The target is a protein kinase domain-containing protein from flowering plants (Mesangiospermae), possibly just one domain of it.

Target sequence: MHYMAPEARMAAHKLSPKCDVYSFGIVLLEMLTGRTPDNGGINSDGKGLESFVRKAFRQRRPLTEIIDPMLLQEVHAKKQVVRAFHIALNCTELDPEVRPKMRLVSDSLDRI

Starting nanobody, numbered sequentially along the chain: QVQLQESGGGLVMTGGSLRLSCAVSGRTDDIDFIAWFRQAPGKEREFVSGMNPVLGTTYSADSVKDRFTISRDKTKNTVYLQMNSLKPEDTAVYYCAARLLGYPYSIRSADEYHYWGQGTQVTVSS

Predicted structure:
């Protein structure tokens, strides 16, 4: 449900390779935050993990409040963490045409 | 906290070229899109071209995609709009704008962009 791209949930069943990119973006957010995509509404406003992370960035919350605590002890490059969140959130863009192709996602992650 | 300053506008003949620059300064860590918009007299601002500075992807309006190229100099934190084969209908004030990470999902909507430059006039004459 929360892994499925919004357009794939529409009655028209708008499936494309960009739906897989969206799902990957949600998995990446799960890895970065240590949070499940659907924690029974604890992500507030009835929204999923993607919405929670976007809200945290809009509010400019410290990364230490967003990152999986298990990762905090091993992560010392703030730019790399921010870049990973950028990639994940761009994978979950509402407009499928704005989402990167999977090859670019993979290449970008290798360069962080 | 983000400042954008455009330069490079001016008067140019039809068929000519201009390069606009947008210097980006301040807290830039959470900018996810930088875009050029333009506003002709009596019209609303419209999306011209934009880019994702992390992924390097670029997007342009259909009306300009064969003539305008957006690019970035990472070392100077400057975004450029190369405008070739200019037409009188390209006459407008051109604005550089930045969207913060985490905002709603339309790169083409001016309402999504939180920081704006002052604008630079581009005039294309026959």
């Amino acid at each position: 449900m929360h892994y499925m791209a919004p357009e794939a949930r529409m009655a028209a069943h708008k499936l494309s390779p960009k739906c897989d990119v969206y799902s990957f973006g949600i998995v990446l957010l799960e890895m970065l935050t240590g949070r499940t995509p659907d924690n029974g509404g604890i992500n507030s406003d009835g929204k999923g993990l993607e919405s929670f992370v976007r809200k945290a960035f809009r509010q400019r919350r410290p990364l230490t409040e967003i990152i999986d605590p298990m990762l905090l002890q091993e992560v010392h490059a703030k730019k790399q963490v921010v870049r990973a969140f950028h990639i994940a959130l761009n994978c979950t863009e509402l407009d499928p045409e704005v989402r990167p192709k999977m090859r670019l996602v993979s290449d970008s992650l290798d360069r962080i | 906290q983000v400042q954008l300053q455009e330069s490079g506008g001016g008067l140019v003949m039809t068929g000519g070229s201009l390069r606009l620059s947008c210097a980006v300064s301040g807290r830039t860590d959470d900018i996810d899109f930088i875009a050029w918009f333009r506003q002709a007299p009596g019209k609303e601002r419209e999306f011209v071209s934009g880019m994702n500075p992390v992924l390097g992807t670029t997007y342009s309006a259909d009306s300009v995609k064969d003539r305008f190229t957006i690019s970035r100099d990472k070392t100077k934190n400057t975004v450029y709009l190369q405008m070739n084969s200019l037409k009188p209908e390209d006459t407008a004030v051109y604005y550089c704008a930045a969207r913060l990470l985490g905002y709603p999902y339309s790169i083409r909507s001016a309402d999504e962009y939180h920081y704006w430059g002052q604008g630079t006039q581009v005039t294309v004459s026959s």

All structures and changes in binding described here are computed predictions, and none has been measured.

## Step 1: Tyr103

The first mutation is tyrosine 103 to phenylalanine, in the nanobody's CDR3 loop, where the ring rests against the target's Arg58. It is predicted to be neutral and is not kept. Phenylalanine makes the same contact, so the hydroxyl seems dispensable.

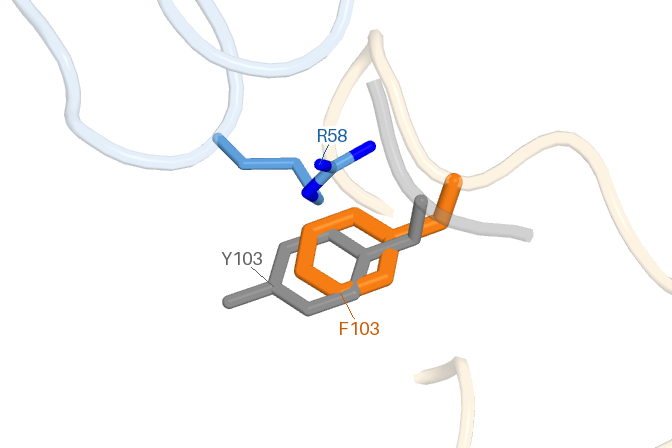
Tyrosine 103 to phenylalanine beside Arg58, with the old side chain gray, the new one orange and the target blue. Only one of the repeated predictions is pictured each time, with dashes for its possible hydrogen bonds; some don't hold up in repeat predictions, and the text doesn't count them.

## Step 2: Asp30 and Arg99

This step combines aspartate 30 to threonine in CDR1 with arginine 99 to tyrosine in CDR3. The old residues form salt bridges with the target's Arg60 and Glu93, respectively. Predicted affinity falls sharply, and both mutations are dropped. The variant cannot be placed reliably on the target. Either lost charge pairing could be responsible.

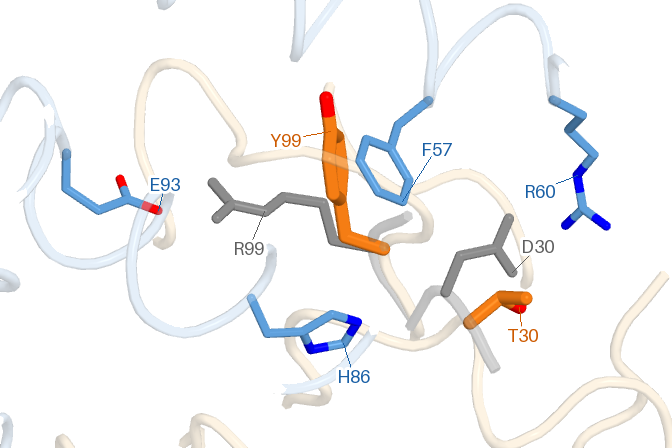
Aspartate 30 to threonine and arginine 99 to tyrosine, laid onto the earlier pose near target Phe57, Arg60, His86 and Glu93.

## Step 3: Asp32 and Arg99

Aspartate 32 to serine removes a CDR1 charge close to the target's similarly charged Glu93, while arginine 99 to glutamate reverses the charge of Glu93's partner. The pair is predicted to be strongly deleterious and is discarded. No dependable binding mode emerges, plausibly because an attraction to Glu93 has become a repulsion.

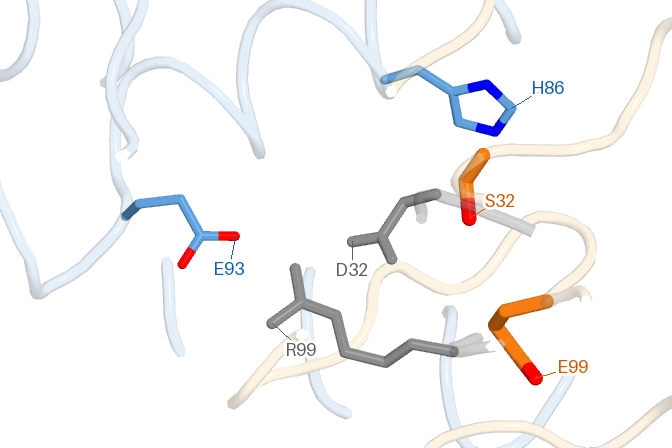
Aspartate 32 to serine and arginine 99 to glutamate, with target His86 and Glu93.

## Step 4: Gly102

The mutation is glycine 102 to tyrosine, at a CDR3 position whose backbone hydrogen-bonds to the target's Arg58. It is expected to hurt badly, so glycine stays. The modelled complex becomes uncertain. With the backbone this close to the target, there may be no room for a ring, or the loop may need a bend that glycine adopts most easily.

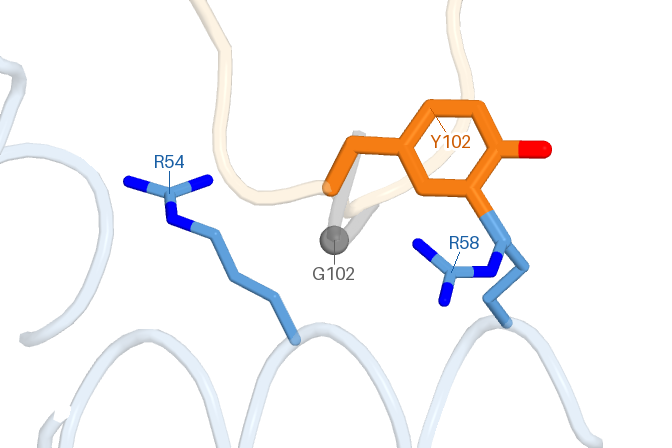
Glycine 102 to tyrosine near target Arg54 and Arg58.

## Step 5: Asp29, Gly102 and Tyr105

Here the mutations are aspartate 29 to serine, glycine 102 to tryptophan and tyrosine 105 to phenylalanine. The backbones of Asp29 and Gly102 bond to the target's His86 and Arg58, respectively. Tyr105 hydrogen-bonds to target Glu50 and Arg54 and also touches Leu94. Predicted affinity falls steeply, and none is kept. The binding geometry is unresolved, but step 4 suggests that bulk at 102 could be enough to explain the loss.

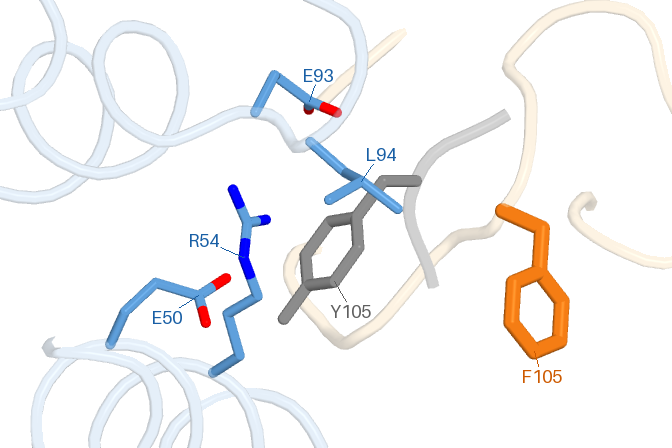
Tyrosine 105 to phenylalanine among target Glu50, Arg54, Glu93 and Leu94.

## Step 6: Ile31

Isoleucine 31 to leucine reshapes a CDR1 side chain that only grazes the target's His86. The swap is predicted to be neutral and is set aside. Leucine is just as peripheral, which probably explains the indifference.

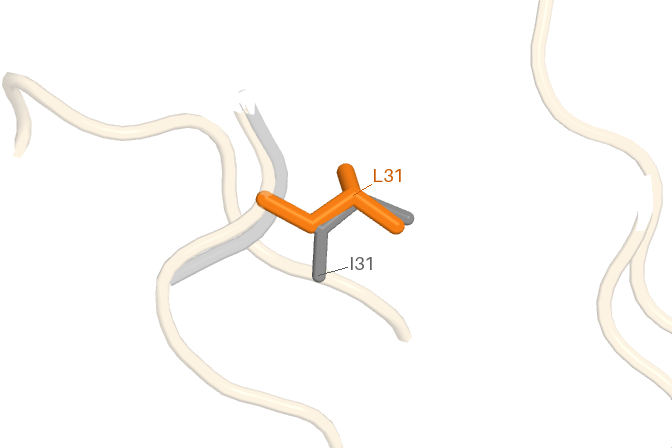
Isoleucine 31 to leucine, with no target residue near enough to draw.

## Step 7: Arg27 and Val54

Arginine 27 to tyrosine in CDR1 accompanies valine 54 to glutamine in CDR2. Arg27 lies against the target's Arg60 despite their shared charge, and Val54 leans on target His86. Predicted affinity holds level, and neither is adopted. Tyr27 finds no lasting partner, while Gln54 still meets His86. The binder's Asp30 also loses its salt bridge to Arg60, hinting that Arg99 was the more important loss in step 2.

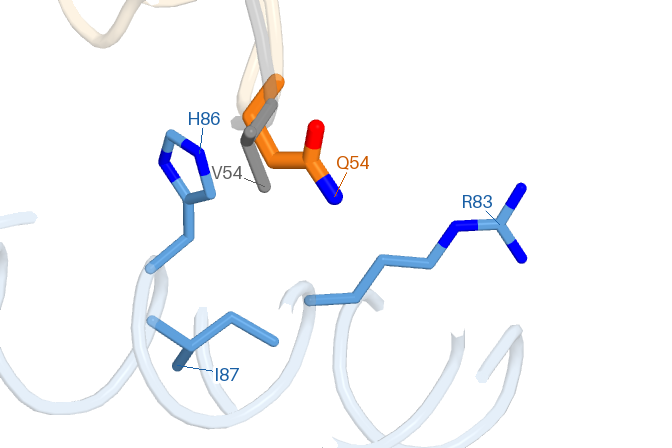
Valine 54 to glutamine beside target Arg83, His86 and Ile87.

## Step 8: Asp32, Leu55 and Tyr105

This variant carries aspartate 32 to phenylalanine, leucine 55 to glycine and tyrosine 105 to arginine. Asp32 neighbors the target's Glu93, and Tyr105 bonds to its Glu50 and Arg54. Leu55, in CDR2, nestles against target Asn90, Pro100 and Leu104. The set is expected to hurt greatly and is rejected. With no trustworthy complex to inspect, the cause is open: glycine gives up a largely hydrophobic contact, and the new arginine could repel Arg54.

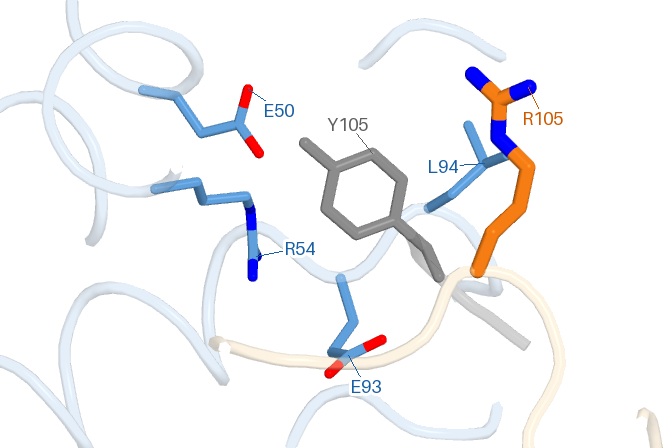
Tyrosine 105 to arginine, laid onto the earlier pose with target Glu50, Arg54, Glu93 and Leu94.

## Step 9: Ile31 and Leu101

Isoleucine 31 to valine trims the residue skimming the target's His86. Leucine 101 to phenylalanine enlarges a CDR3 side chain seated against Phe57, His86 and Leu89 on the target's helices. Together they are predicted to be neutral and are not retained. Val31 loses touch with the target, and Phe101 keeps His86 and Leu89 but loses Phe57. The patch apparently accepts a ring without rewarding it.

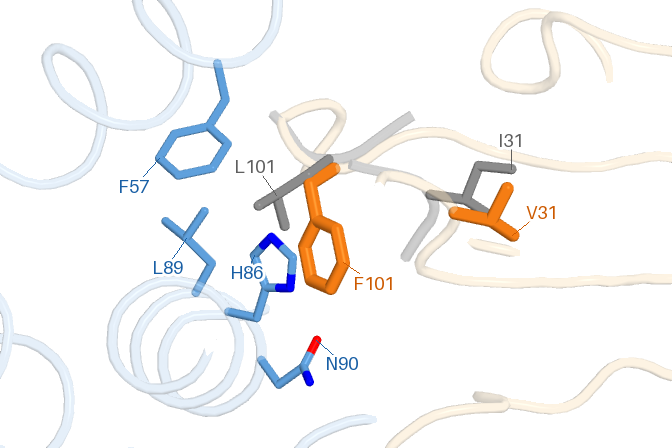
Leucine 101 to phenylalanine and isoleucine 31 to valine, with target Phe57, His86, Leu89 and Asn90.

## Step 10: Tyr59 and Gly102

Tyrosine 59 to glutamine is paired with glycine 102 to alanine. Tyr59, in CDR2, covers the target's Val98 and hydrogen-bonds to its backbone, while Gly102 bonds to target Arg58. Predicted affinity falls, so both are left behind. The nanobody's placement becomes doubtful. Even a methyl group may be unwelcome at 102, though losing the ring over Val98 is equally plausible.

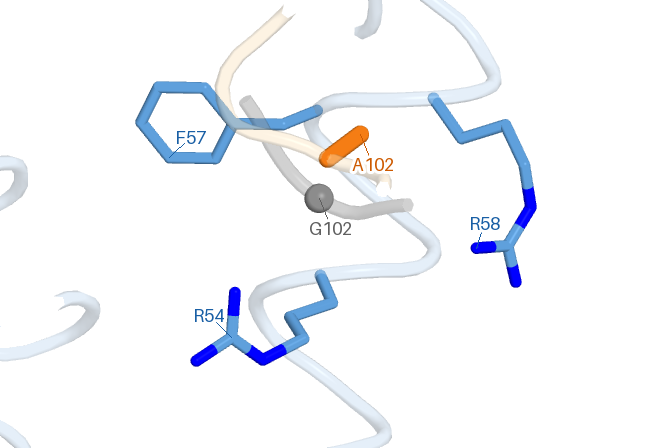
Glycine 102 to alanine near target Arg54, Phe57 and Arg58.

## Step 11: Leu55 and Ile107

Leucine 55 to alanine shortens the side chain lying on the target's Asn90, Pro100 and Leu104. Isoleucine 107 to leucine alters a CDR3 contact with target Val98. The combination is predicted to be highly deleterious and is abandoned. No convincing arrangement is found. As in step 8, shrinking Leu55 is a likely cause, but it is never tested alone.

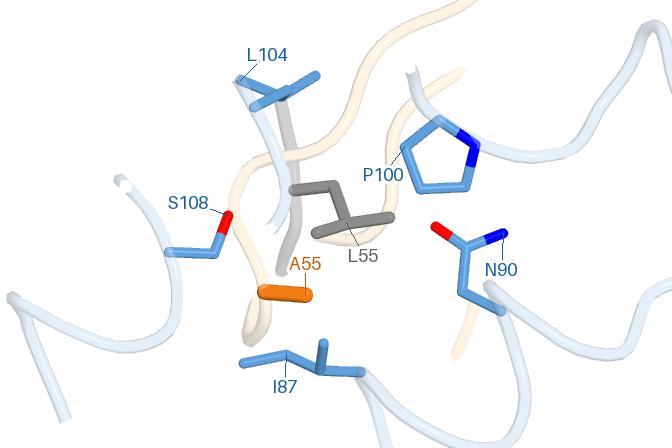
Leucine 55 to alanine, with target Ile87, Asn90, Pro100, Leu104 and Ser108.

## Step 12: Asp30

Aspartate 30 to tyrosine replaces the salt-bridge partner of the target's Arg60. This is expected to help, and the variant becomes the best design so far. Tyr30 settles against target Phe57, Lys78 and Val82. Covering this partly nonpolar helical surface may be worth more than the charge pair, since exposed salt bridges compete with water.

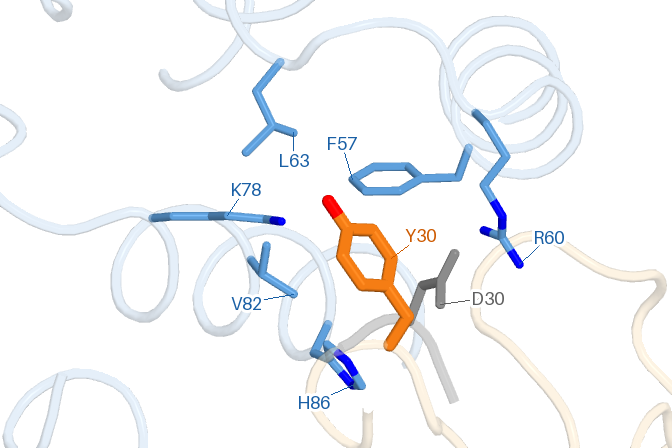
Aspartate 30 to tyrosine among target Phe57, Arg60, Leu63, Lys78, Val82 and His86.

## Step 13: Leu101

With Tyr30 in place, leucine 101 to alanine cuts back the side chain touching the target's Phe57, His86 and Leu89. Predicted affinity is essentially unchanged, and leucine stays. Ala101 retains Phe57 and gains a backbone hydrogen bond to target Arg54, while the binder's Tyr30 shifts toward target Arg60, Arg61 and Leu63. These adjustments may offset the lost packing.

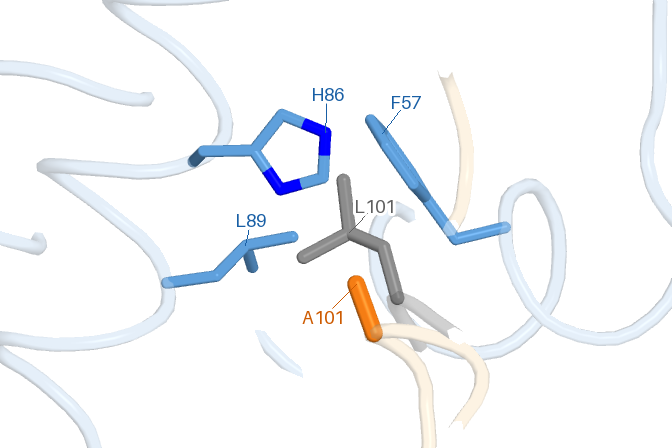
Leucine 101 to alanine beside target Phe57, His86 and Leu89.

## Step 14: Tyr30 and Tyr105

The mutations are tyrosine 30 to asparagine and tyrosine 105 to glycine. The first ring contacts the target's Phe57, Lys78 and Val82, and the second now rests on its Arg54, Glu93 and Leu94. The pair is predicted to be neutral and is not carried forward. Both replacements merely brush the target, though the binder's Tyr103 gains a backbone bond to Arg54. The contacts do not readily explain such tolerance, and step 12 may owe something to removing aspartate as well as to adding a ring.

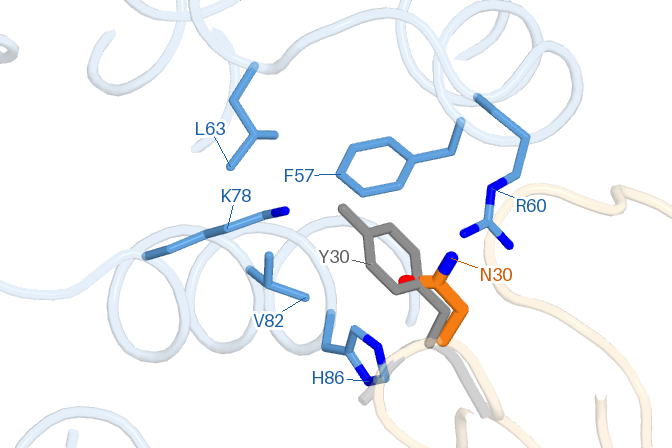
Tyrosine 30 to asparagine, with target Phe57, Arg60, Leu63, Lys78, Val82 and His86.

## Step 15: Asp32, Tyr59 and Gly102

This step makes aspartate 32 to glutamate near the target's Glu93, tyrosine 59 to leucine over its Val98, and glycine 102 to isoleucine at the backbone bond to its Arg58. A large fall in affinity is predicted, and all are discarded. The model cannot settle on a complex. A branched side chain at 102 is the leading suspect, given the earlier replacements there.

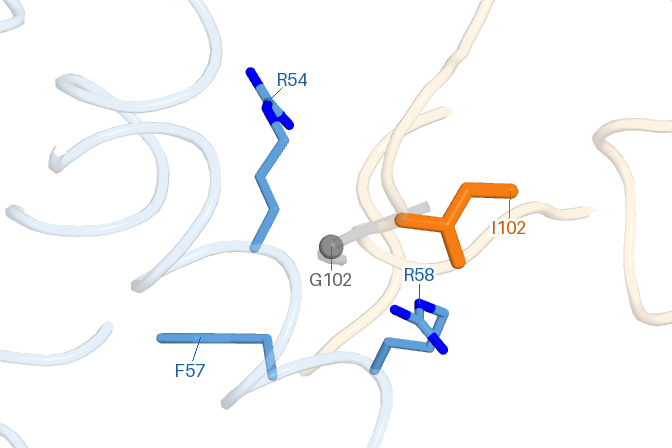
Glycine 102 to isoleucine near target Arg54, Phe57 and Arg58.

## Step 16: Asn52, Leu101 and Ile107

Asparagine 52 to serine shortens a CDR2 residue hydrogen-bonded to the target's Asn90. With it come leucine 101 to glutamine, facing target Phe57, His86 and Leu89, and isoleucine 107 to methionine, facing target Val98. They are expected to hurt severely and are dropped. The docking is too uncertain to assign blame. A polar amide may suit the patch at 101 poorly, but Ile107 was also changed in step 11.

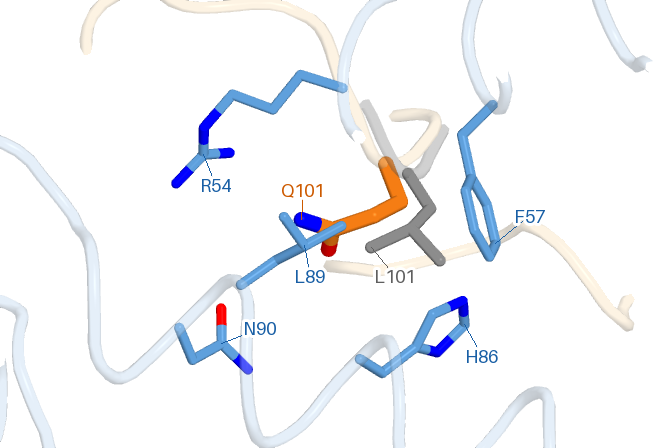
Leucine 101 to glutamine, with target Arg54, Phe57, His86, Leu89 and Asn90.

## Step 17: Tyr59, Leu101 and Tyr103

Tyrosine 59 to phenylalanine and tyrosine 103 to phenylalanine remove hydroxyls from the rings on the target's Val98 and Arg58. Leucine 101 to methionine changes the contact with its Phe57, His86 and Leu89. Predicted affinity rises, making this the best design so far.

Both rings keep their packing, although Phe59 cannot hydrogen-bond to Val98. Met101 touches target Phe57, Val82, Phe85 and His86. The binder's Asp32 and Asn52 gain bonds to His86, while Asp29 loses its own. Flexible methionine may fit the hydrophobic patch better, but its contribution is not isolated.

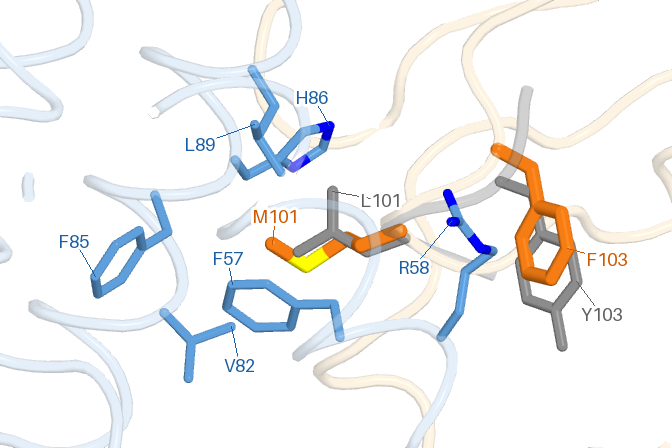
Leucine 101 to methionine and tyrosine 103 to phenylalanine, with target Phe57, Arg58, Val82, Phe85, His86 and Leu89.

## Step 18: Asp29, Arg99 and Leu100

The mutations are aspartate 29 to arginine, arginine 99 to tyrosine and leucine 100 to aspartate. Asp29 now lies against the target's Lys79, Arg99 pairs with its Glu93, and Leu100 only just reaches its Arg60. The set is predicted to be strongly deleterious and is rejected. Asp100 gains a salt bridge to Arg60, but Arg29 and Tyr99 make no stable contacts, and the new bonds to His86 disappear. As in steps 2 and 3, losing the pairing with Glu93 is a likely cause.

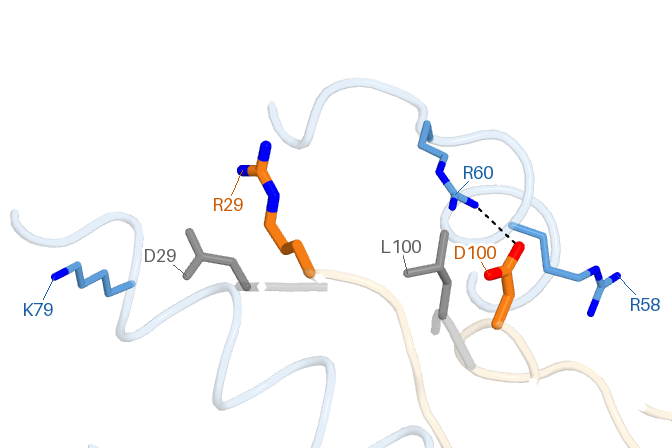
Aspartate 29 to arginine and leucine 100 to aspartate, near target Arg58, Arg60 and Lys79.

## Step 19: Asp32 and Phe103

Aspartate 32 to asparagine neutralizes a residue that contacts the target's His86 and sits near its Glu93. Phenylalanine 103 to alanine removes the ring from target Arg58. The pair is predicted to be beneficial, and both are kept. Asn32 touches His86 and Glu93 only lightly, Ala103 makes a backbone hydrogen bond to target Arg54, and the binder's Asp29 regains its bond to His86. Relieved repulsion and a resettled CDR3 could each contribute.

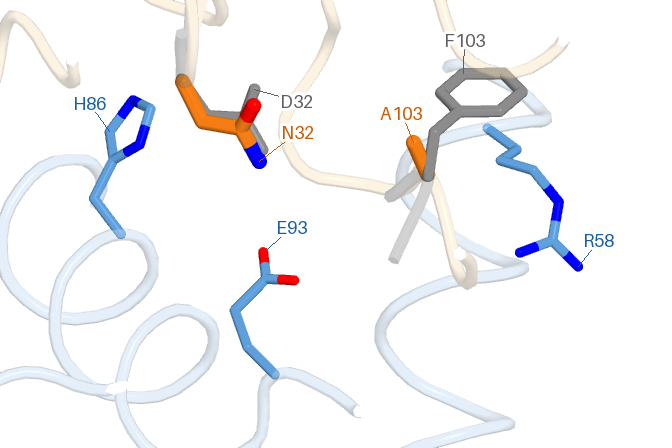
Aspartate 32 to asparagine and phenylalanine 103 to alanine, with target Arg58, His86 and Glu93.

## What the predictions favor

The design from step 19 is the best overall, with a confidently modelled interface and predicted binding far better than at the start. It carries Tyr30, Asn32, Phe59, Met101 and Ala103.

Final sequence: QVQLQESGGGLVMTGGSLRLSCAVSGRTDYINFIAWFRQAPGKEREFVSGMNPVLGTTFSADSVKDRFTISRDKTKNTVYLQMNSLKPEDTAVYYCAARLMGAPYSIRSADEYHYWGQGTQVTVSS

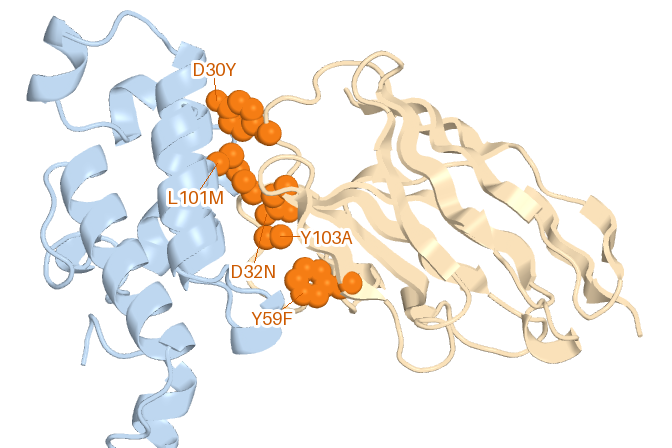
The final complex, with the target pale blue, the binder pale orange and the side chains that differ from the start as orange spheres.

The predictions favor nonpolar cover for the target's helices. Binder Met101 and Tyr30 share the surface around target Phe57, Val82, Phe85 and Leu89, though both positions tolerate some smaller residues. Leu55 covers target Pro100 and Leu104, while Phe59 and Ile107 cover Val98.

Around these contacts, the predictions favor arginine at binder position 99 to pair with target Glu93, with an uncharged residue nearby at 32. In the final model, binder Asn52 also bonds to target Asn90, and binder Arg108 pairs with target Glu97. The binder's backbone at 101 to 103 bonds to target Arg54 and Arg58, which appears to call for glycine at 102 and needs no ring at 103.

The clearest thing to avoid is a bulky side chain at 102. Replacing Arg99, shrinking Leu55 and altering Ile107 also consistently accompany large predicted losses, although each was tried only alongside other mutations.